Mutations in a minibinder designed against a TusA family sulfurtransferase

The target was a sulfurtransferase TusA family protein from Alphaproteobacteria.

Target sequence: MQYRFGTSSKESSIVENIADQFLDITSLVCPMTFVRTKLAIERLNSGQTLEVRMNYGEPSRNVPASLREHGYIVADLQPENPASPDGVQRLLVKKP

Starting binder sequence: SRRLREIIDVAEEVIEMLREGKVDPRSAAIAVEVLLEALGVDERVIREFRRVIRERRDERELREYLIRILRRLLRRARREAQ

A model of the two together, with the target as the first chain:
């Protein structure tokens, strides 16, 4: 997956990010989606990254927003399958 | 139910992380508040929880307090799951 972190909107990342940890929250419902993600990030060291796989909808709206509110560095969401923009989403989060 | 099982699993994980020093207590408090809300505890309990988190400065005291709250939360969740 390639991710963008608040850079120029015209620039696409050509570097595939390899996250330090991975979390799949597609089997969870809110608010446990946020809690599980936050705990996974807390296990990281500063500067490390977590890739999160989540369902489209309430999780993809709330998890990134809540993480940004708590000071994490959060990339733009990317659909796992580009042909299905409302399918499963991937997110890269960096612990500051 | 599945919701109660997830609450139990998360609470157990937070206790372990607090005991091992692998989570900042103030960050853990955010998770604990969500768990309390998910269990539907009385709002007065949540207000008292917020007050304690806001007023205590000693991380060791916060960690111990959070573990106590989580254990009470677990006892309630386990009873409701039966």
């Amino acid at each position: 997956m390639q991710y963008r972190f608040g850079t120029s909107s015209k620039e696409s990342s050509i570097v595939e990010n390899i996250a330090d940890q991975f979390l799949d929250i597609t089997s969870l419902v809110c608010p446990m989606t946020f809690v599980r993600t936050k705990l996974a990030i807390e296990r990281l060291n500063s500067g490390q990254t977590l890739e999160v796989r989540m369902n489209y909808g309430e999780p993809s709206r709330n998890v990134p927003a809540s993480l940004r509110e708590h000071g994490y560095i959060v990339a733009d969401l990317q659909p796992e399958n580009p042909a299905s923009p409302d399918g499963v989403q991937r997110l890269l989060v960096k612990k500051p | 139910s599945r919701r109660l099982r997830e609450i139990i699993d998360v609470a157990e994980e937070v206790i372990e992380m607090l005991r091992e020093g692998k989570v900042d207590p103030r960050s853990a408090a955010i998770a604990v508040e969500v768990l309390l809300e998910a269990l539907g505890v009385d709002e007065r309990v949540i207000r008292e929880f917020r007050r304690v988190i806001r007023e205590r400065r000693d991380e060791r005291e916060l960690r111990e307090y959070l573990i106590r709250i989580l254990r009470r939360l677990l006892r309630r969740a386990r009873r409701e799951a039966q």

All structures and outcomes below reflect a computational prediction of the interface, and none was measured in the laboratory.

Adding D24→T and S27→D to the starting binder was predicted to make binding much weaker. Binder S27, in the second helix, had hydrogen-bonded to target E42, which the loop residue D24 only grazed. The mutant could not be placed on the target with confidence. An aspartate facing E42 may have been repelled, although neither mutation was tested alone. The starting design remained the running best.

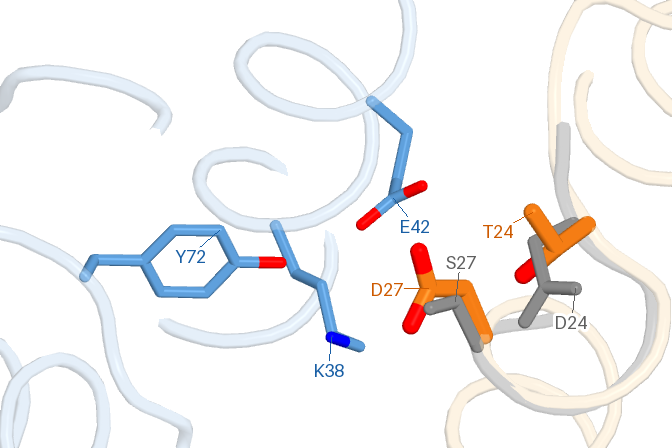
Binder S27→D and D24→T laid onto the earlier design's pose near target K38, E42 and Y72, with old side chains in gray, new ones in orange and target residues in blue. Dashes in these pictures mark polar contacts in a single prediction; the discussion ignores those that don't recur across predictions.

The E6→Q, L35→V mutant was predicted to bind the target better. In the first helix, binder E6 had formed a salt bridge with target R36. Glutamine kept the packing against target L28 and M32 but exchanged that bridge for hydrogen bonds to the backbone of target S27 and V29, plausibly because its amide can donate where a carboxylate cannot. Binder residue 35, in the second helix, largely withdrew from target M32, while binder R3, I7 and A38 gained contacts with target V29, M32 and P31, respectively. Both mutations entered the running best.

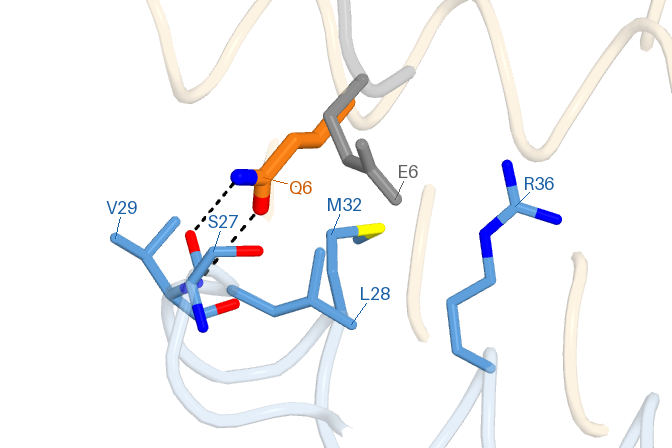
Binder E6→Q with target S27, L28, V29, M32 and R36.

Under E13→A and S27→R, predicted affinity fell sharply. Binder E13, in the first helix, had formed salt bridges with target R36 and R43, and binder S27 had hydrogen-bonded to target K38 and E42. No reliable pose emerged. Losing the acid between the arginines, or forcing a long cation next to K38, could each have been responsible. Neither mutation was kept.

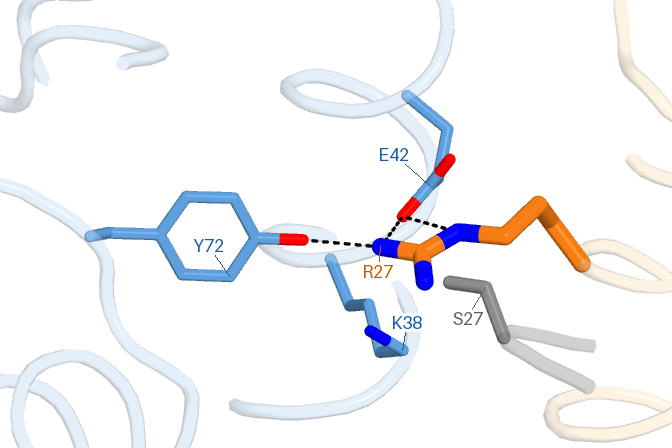
Binder S27→R with target K38, E42 and Y72.

After Q6→R and A38→S, the binder was expected to bind far more loosely, and its position on the target became uncertain. Arginine may have been too long to reproduce the backbone hydrogen bonds of binder Q6. Serine also put a hydroxyl where binder A38, in the second helix, had rested on the nonpolar ring of target P31. The running best was unchanged.

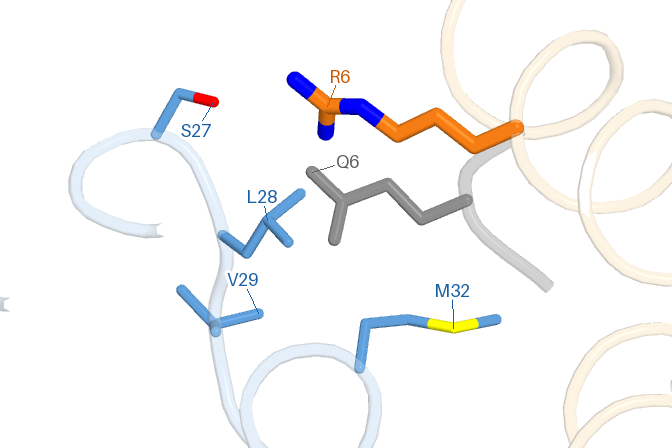
Binder Q6→R with target S27, L28, V29 and M32.

For V10→Q, the prediction, in short, was much worse binding. Binder V10, in the first helix, had packed against target M32, V35 and R36, and this single mutation left the complex without a dependable pose. The site appeared to need a compact hydrophobic side chain, which the longer, polar glutamine could not supply. Valine was retained.

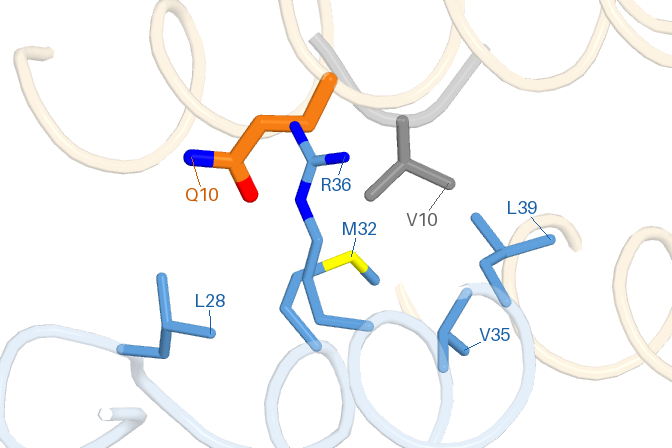
Binder V10→Q laid onto the earlier design's pose near target L28, M32, V35, R36 and L39.

With I7→L and K22→E applied, modelled binding was enhanced. Leucine lay against target M32 from the first helix as isoleucine had, though binder V10 lost its contact with that methionine. In the binder loop, K22 had brushed target E42, and glutamate brushed both E42 and R43. An acid near R43 may have been more favorable, but these light contacts did not clearly explain the gain. The pair was carried forward.

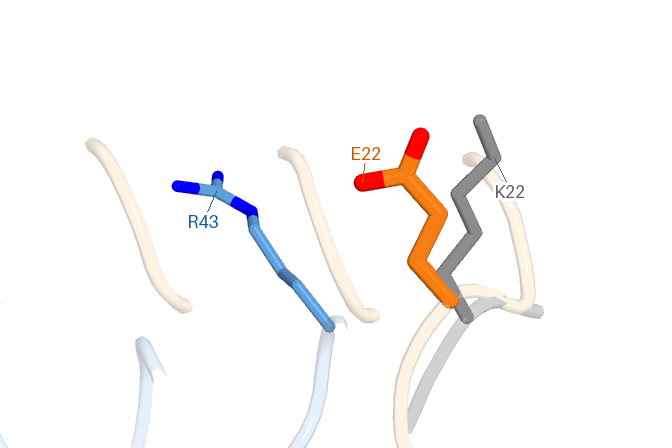
Binder K22→E with target R43.

Adding E22→M and V34→H was expected to weaken binding relative to the new running best. Binder V34, in the second helix, had packed against target P31, F34 and V35, whereas histidine retained only F34. Methionine at binder position 22 made no lasting contact. Binder V10 regained target M32, but a polar ring probably suited the hydrophobic patch less well than valine, and the lost acid may also have mattered. The mutant was set aside.

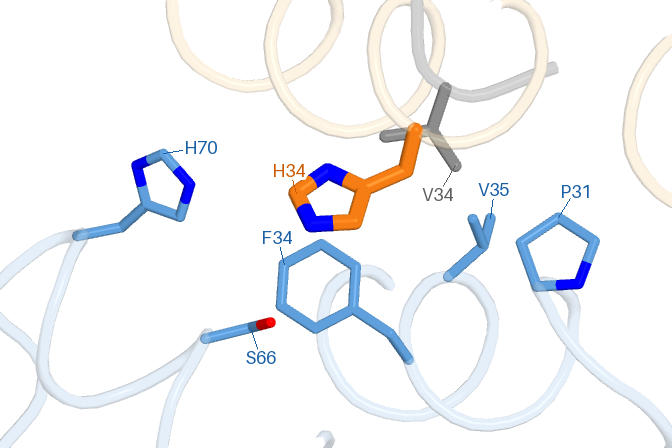
Binder V34→H with target P31, F34, V35, S66 and H70.

The D9→W, V10→G mutant was predicted to bind much worse. Binder D9, in the first helix, had only skimmed target R36, and tryptophan found no stable partner. Glycine gave up the packing of binder V10 on target R36 and scarcely reached M32, although binder L7 gained target P31. Removing the valine side chain presumably left a gap and may have loosened the helix. Neither mutation was adopted.

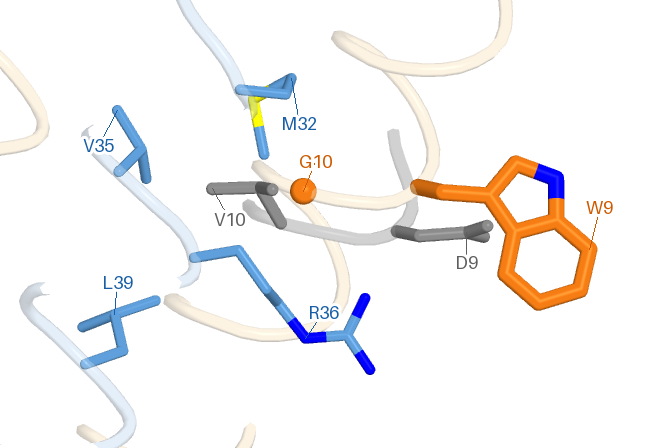
Binder V10→G and D9→W with target M32, V35, R36 and L39.

Under V23→I, computed affinity went up. This binder loop residue packed against target E42 both before and after the mutation, and binder E13 acquired a contact with target L39. The extra carbon may have filled the edge of the interface more snugly while preserving a branched shape. This mutant became the running best.

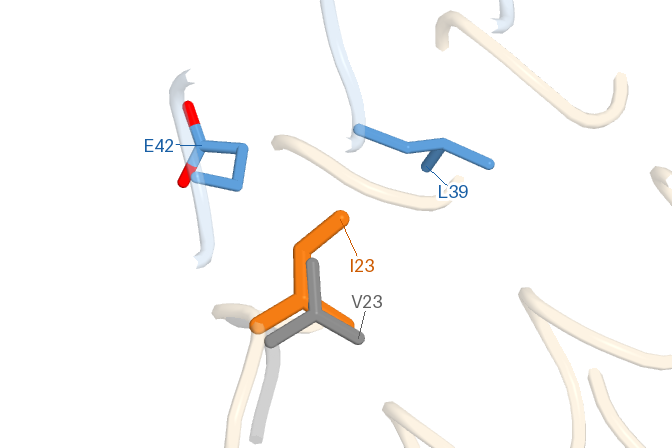
Binder V23→I with target L39 and E42.

After Q6→E and E13→Q, the binder was predicted to bind more loosely. Glutamate at binder position 6 lost the backbone hydrogen bonds to target S27 and V29 and made only glancing contacts. Glutamine at position 13 stayed on target L39 but lost the salt bridges with R36 and R43. Binder R3 and A38 also let go of the target's V29 to P31 loop. A new salt bridge from binder D9 to target R36, and packing of binder I30 on target F34, apparently did not compensate. The running best stood.

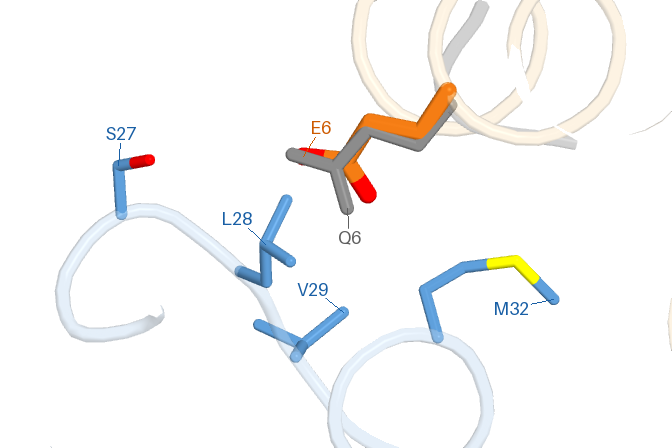
Binder Q6→E with target S27, L28, V29 and M32.

For V14→A with V35→L, the expected result was better binding. Alanine in the first helix gave up most of valine's contact with target L39. Binder V35 had by then lacked any steady contact, and the restored leucine reached target V35. Binder M17 also gained target E42, and binder I30 gained target F34. A smaller residue on one helix and a longer one on the other may have let the binder settle more closely, though their contributions were not separated. Both mutations joined the running best.

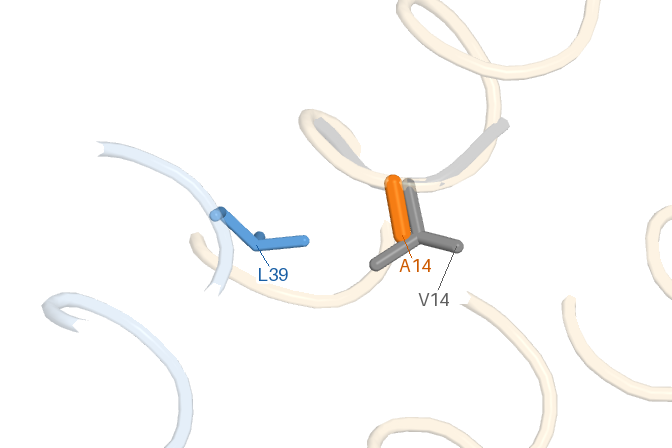
Binder V14→A with target L39.

With A14→L and V34→I applied, computed binding was roughly maintained. Leucine restored packing on target L39, and isoleucine covered target P31, F34 and V35 just as valine had. However, the contacts of binder M17 with target E42 and of binder I30 with target F34 disappeared, so gains and losses may have cancelled. The running best was not replaced.

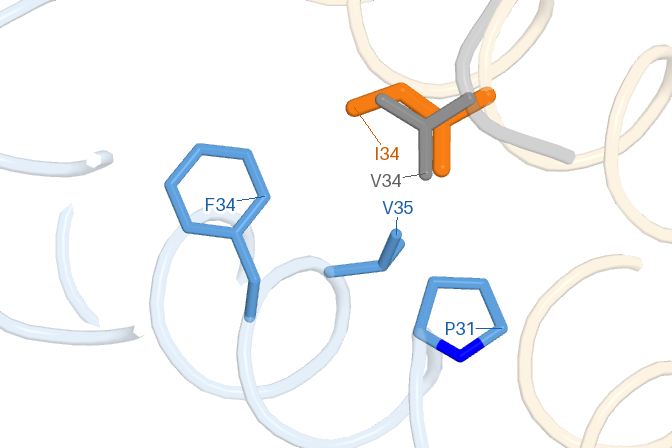
Binder V34→I with target P31, F34 and V35.

Adding A14→G and S27→L was predicted to make binding far weaker, and no trustworthy pose was obtained. Binder S27 had hydrogen-bonded to target K38 and E42, and leucine may have been too bulky for the space beside them. Glycine removed little direct contact, since binder A14 hardly met target L39, but it could have destabilized the first helix. Both mutations were dropped.

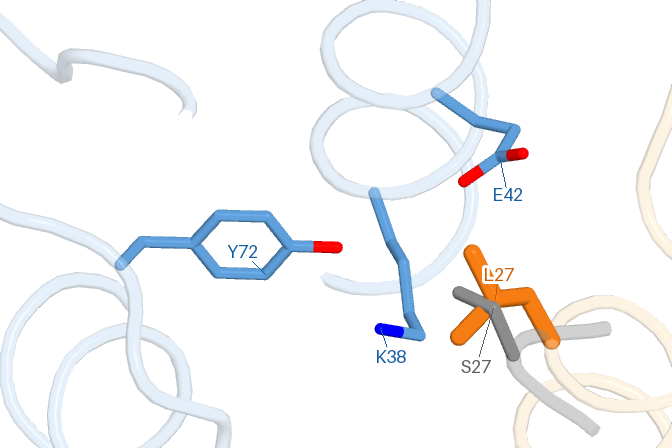
Binder S27→L with target K38, E42 and Y72.

The Q6→F mutant was expected to bind the target much worse. Phenylalanine packed against target L28, M32 and R36 but could not form the backbone hydrogen bonds to target S27 and V29. Binder L35 gained target M32, while binder R3 lost target V29 and binder V10 lost target M32 and V35. This isolated mutation suggested that hydrophobic bulk could not replace the amide and might disturb neighboring contacts. Glutamine was retained.

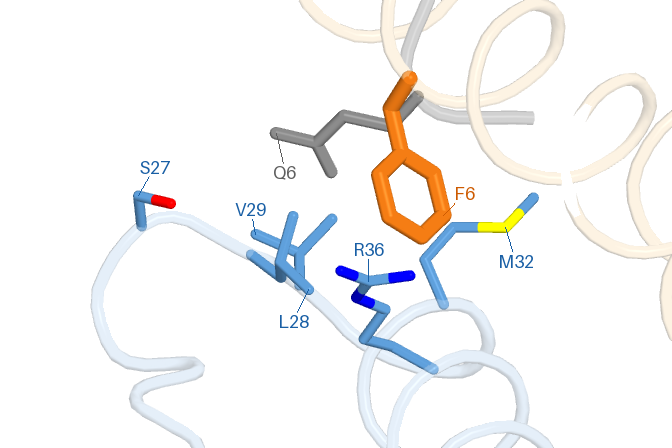
Binder Q6→F with target S27, L28, V29, M32 and R36.

Under Q6→P and V10→S, modelled affinity dropped steeply, and the binder had no well-defined placement. Proline removed the amide that had bonded to the target backbone and may have distorted the first helix. Serine offered a small polar group where binder V10 had packed on target M32, V35 and R36. Either could have sufficed, and neither was kept.

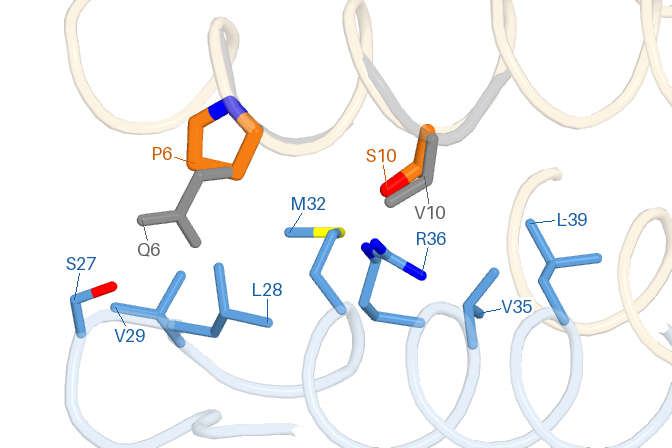
Binder V10→S and Q6→P laid onto the earlier design's pose near target S27, L28, V29, M32, V35, R36 and L39.

After R3→Y and S27→P, the binder was predicted to bind about as before. Near the start of the first helix, tyrosine packed on target P31 and M32, where arginine had contacted V29. Proline lost the hydrogen bonds to target K38 and E42 but packed against E42, and several neighboring contacts shifted. Unless tyrosine masked a loss, compactness may have mattered more than hydrogen bonding at binder position 27. The running best stayed in place.

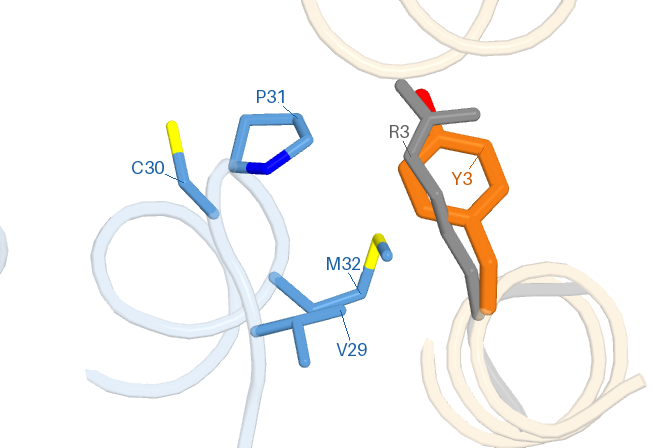
Binder R3→Y with target V29, C30, P31 and M32.

In short, I23→Y with V34→W gave worse predicted binding. Tyrosine kept target E42 and added L39, while tryptophan kept target P31 and F34 but exchanged V35 for S66. Binder A31 gained target V35, yet binder L7 lost target M32 and binder M17 lost target L39. The large rings may have displaced packing elsewhere in the interface. This mutant was not taken forward.

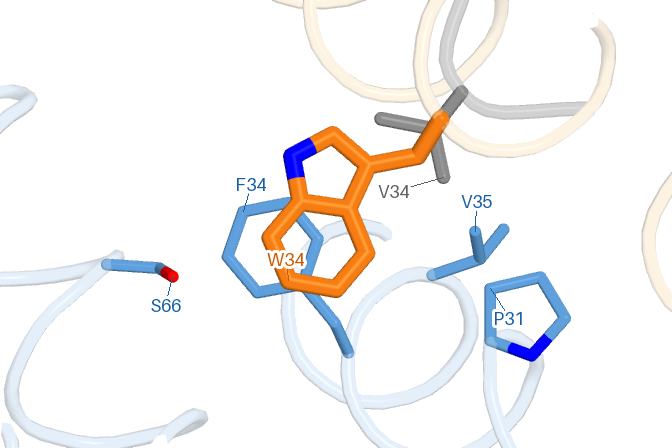
Binder V34→W with target P31, F34, V35 and S66.

With L35→G applied, modelled binding was reduced. Binder L35 had rested on target V35, whereas glycine made no persistent contact, and binder V10 lost target M32 and R36. Since valine had served here with little target contact, the side chain may also have supported the binder's own helices. Leucine was retained.

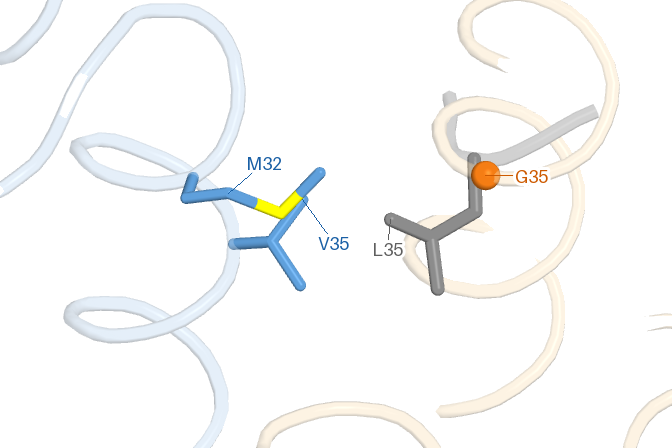
Binder L35→G with target M32 and V35.

The best design overall was therefore the V14→A, V35→L mutant. It differed from the start by E6→Q, I7→L, V14→A, K22→E and V23→I, position 35 having returned to leucine. It was predicted to bind far better than the starting design, with a confidently modelled interface.

Final binder sequence: SRRLRQLIDVAEEAIEMLREGEIDPRSAAIAVEVLLEALGVDERVIREFRRVIRERRDERELREYLIRILRRLLRRARREAQ

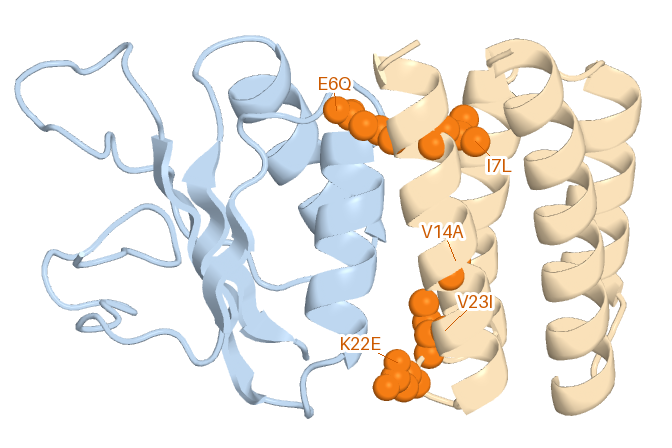
The whole final complex, with the target in pale blue, the binder in pale orange and side chains that differ from the start as orange spheres.

For this target, the predictions favored glutamine at binder position 6 to hydrogen-bond with the backbone of target S27 and V29. They favored compact hydrophobic side chains on the nonpolar patch, namely valine at binder position 10 against target M32, V35 and R36, and valine or isoleucine at position 34 against target P31, F34 and V35, with leucine at positions 7 and 35 alongside. Target R36 and R43 were best met by glutamate at binder position 13, and binder E22 also formed a salt bridge with R43 in the final model. Near target K38 and E42, the preferred binder residues were isoleucine at 23 and a small residue at 27, flanked by M17 and I30. Single mutations argued against phenylalanine at 6, glutamine at 10 and glycine at 35. Paired mutations argued, less directly, against charge or proline at 6, glycine or serine at 10, loss of the acid at 13, charged or bulky residues at 27, and aromatic rings at 34.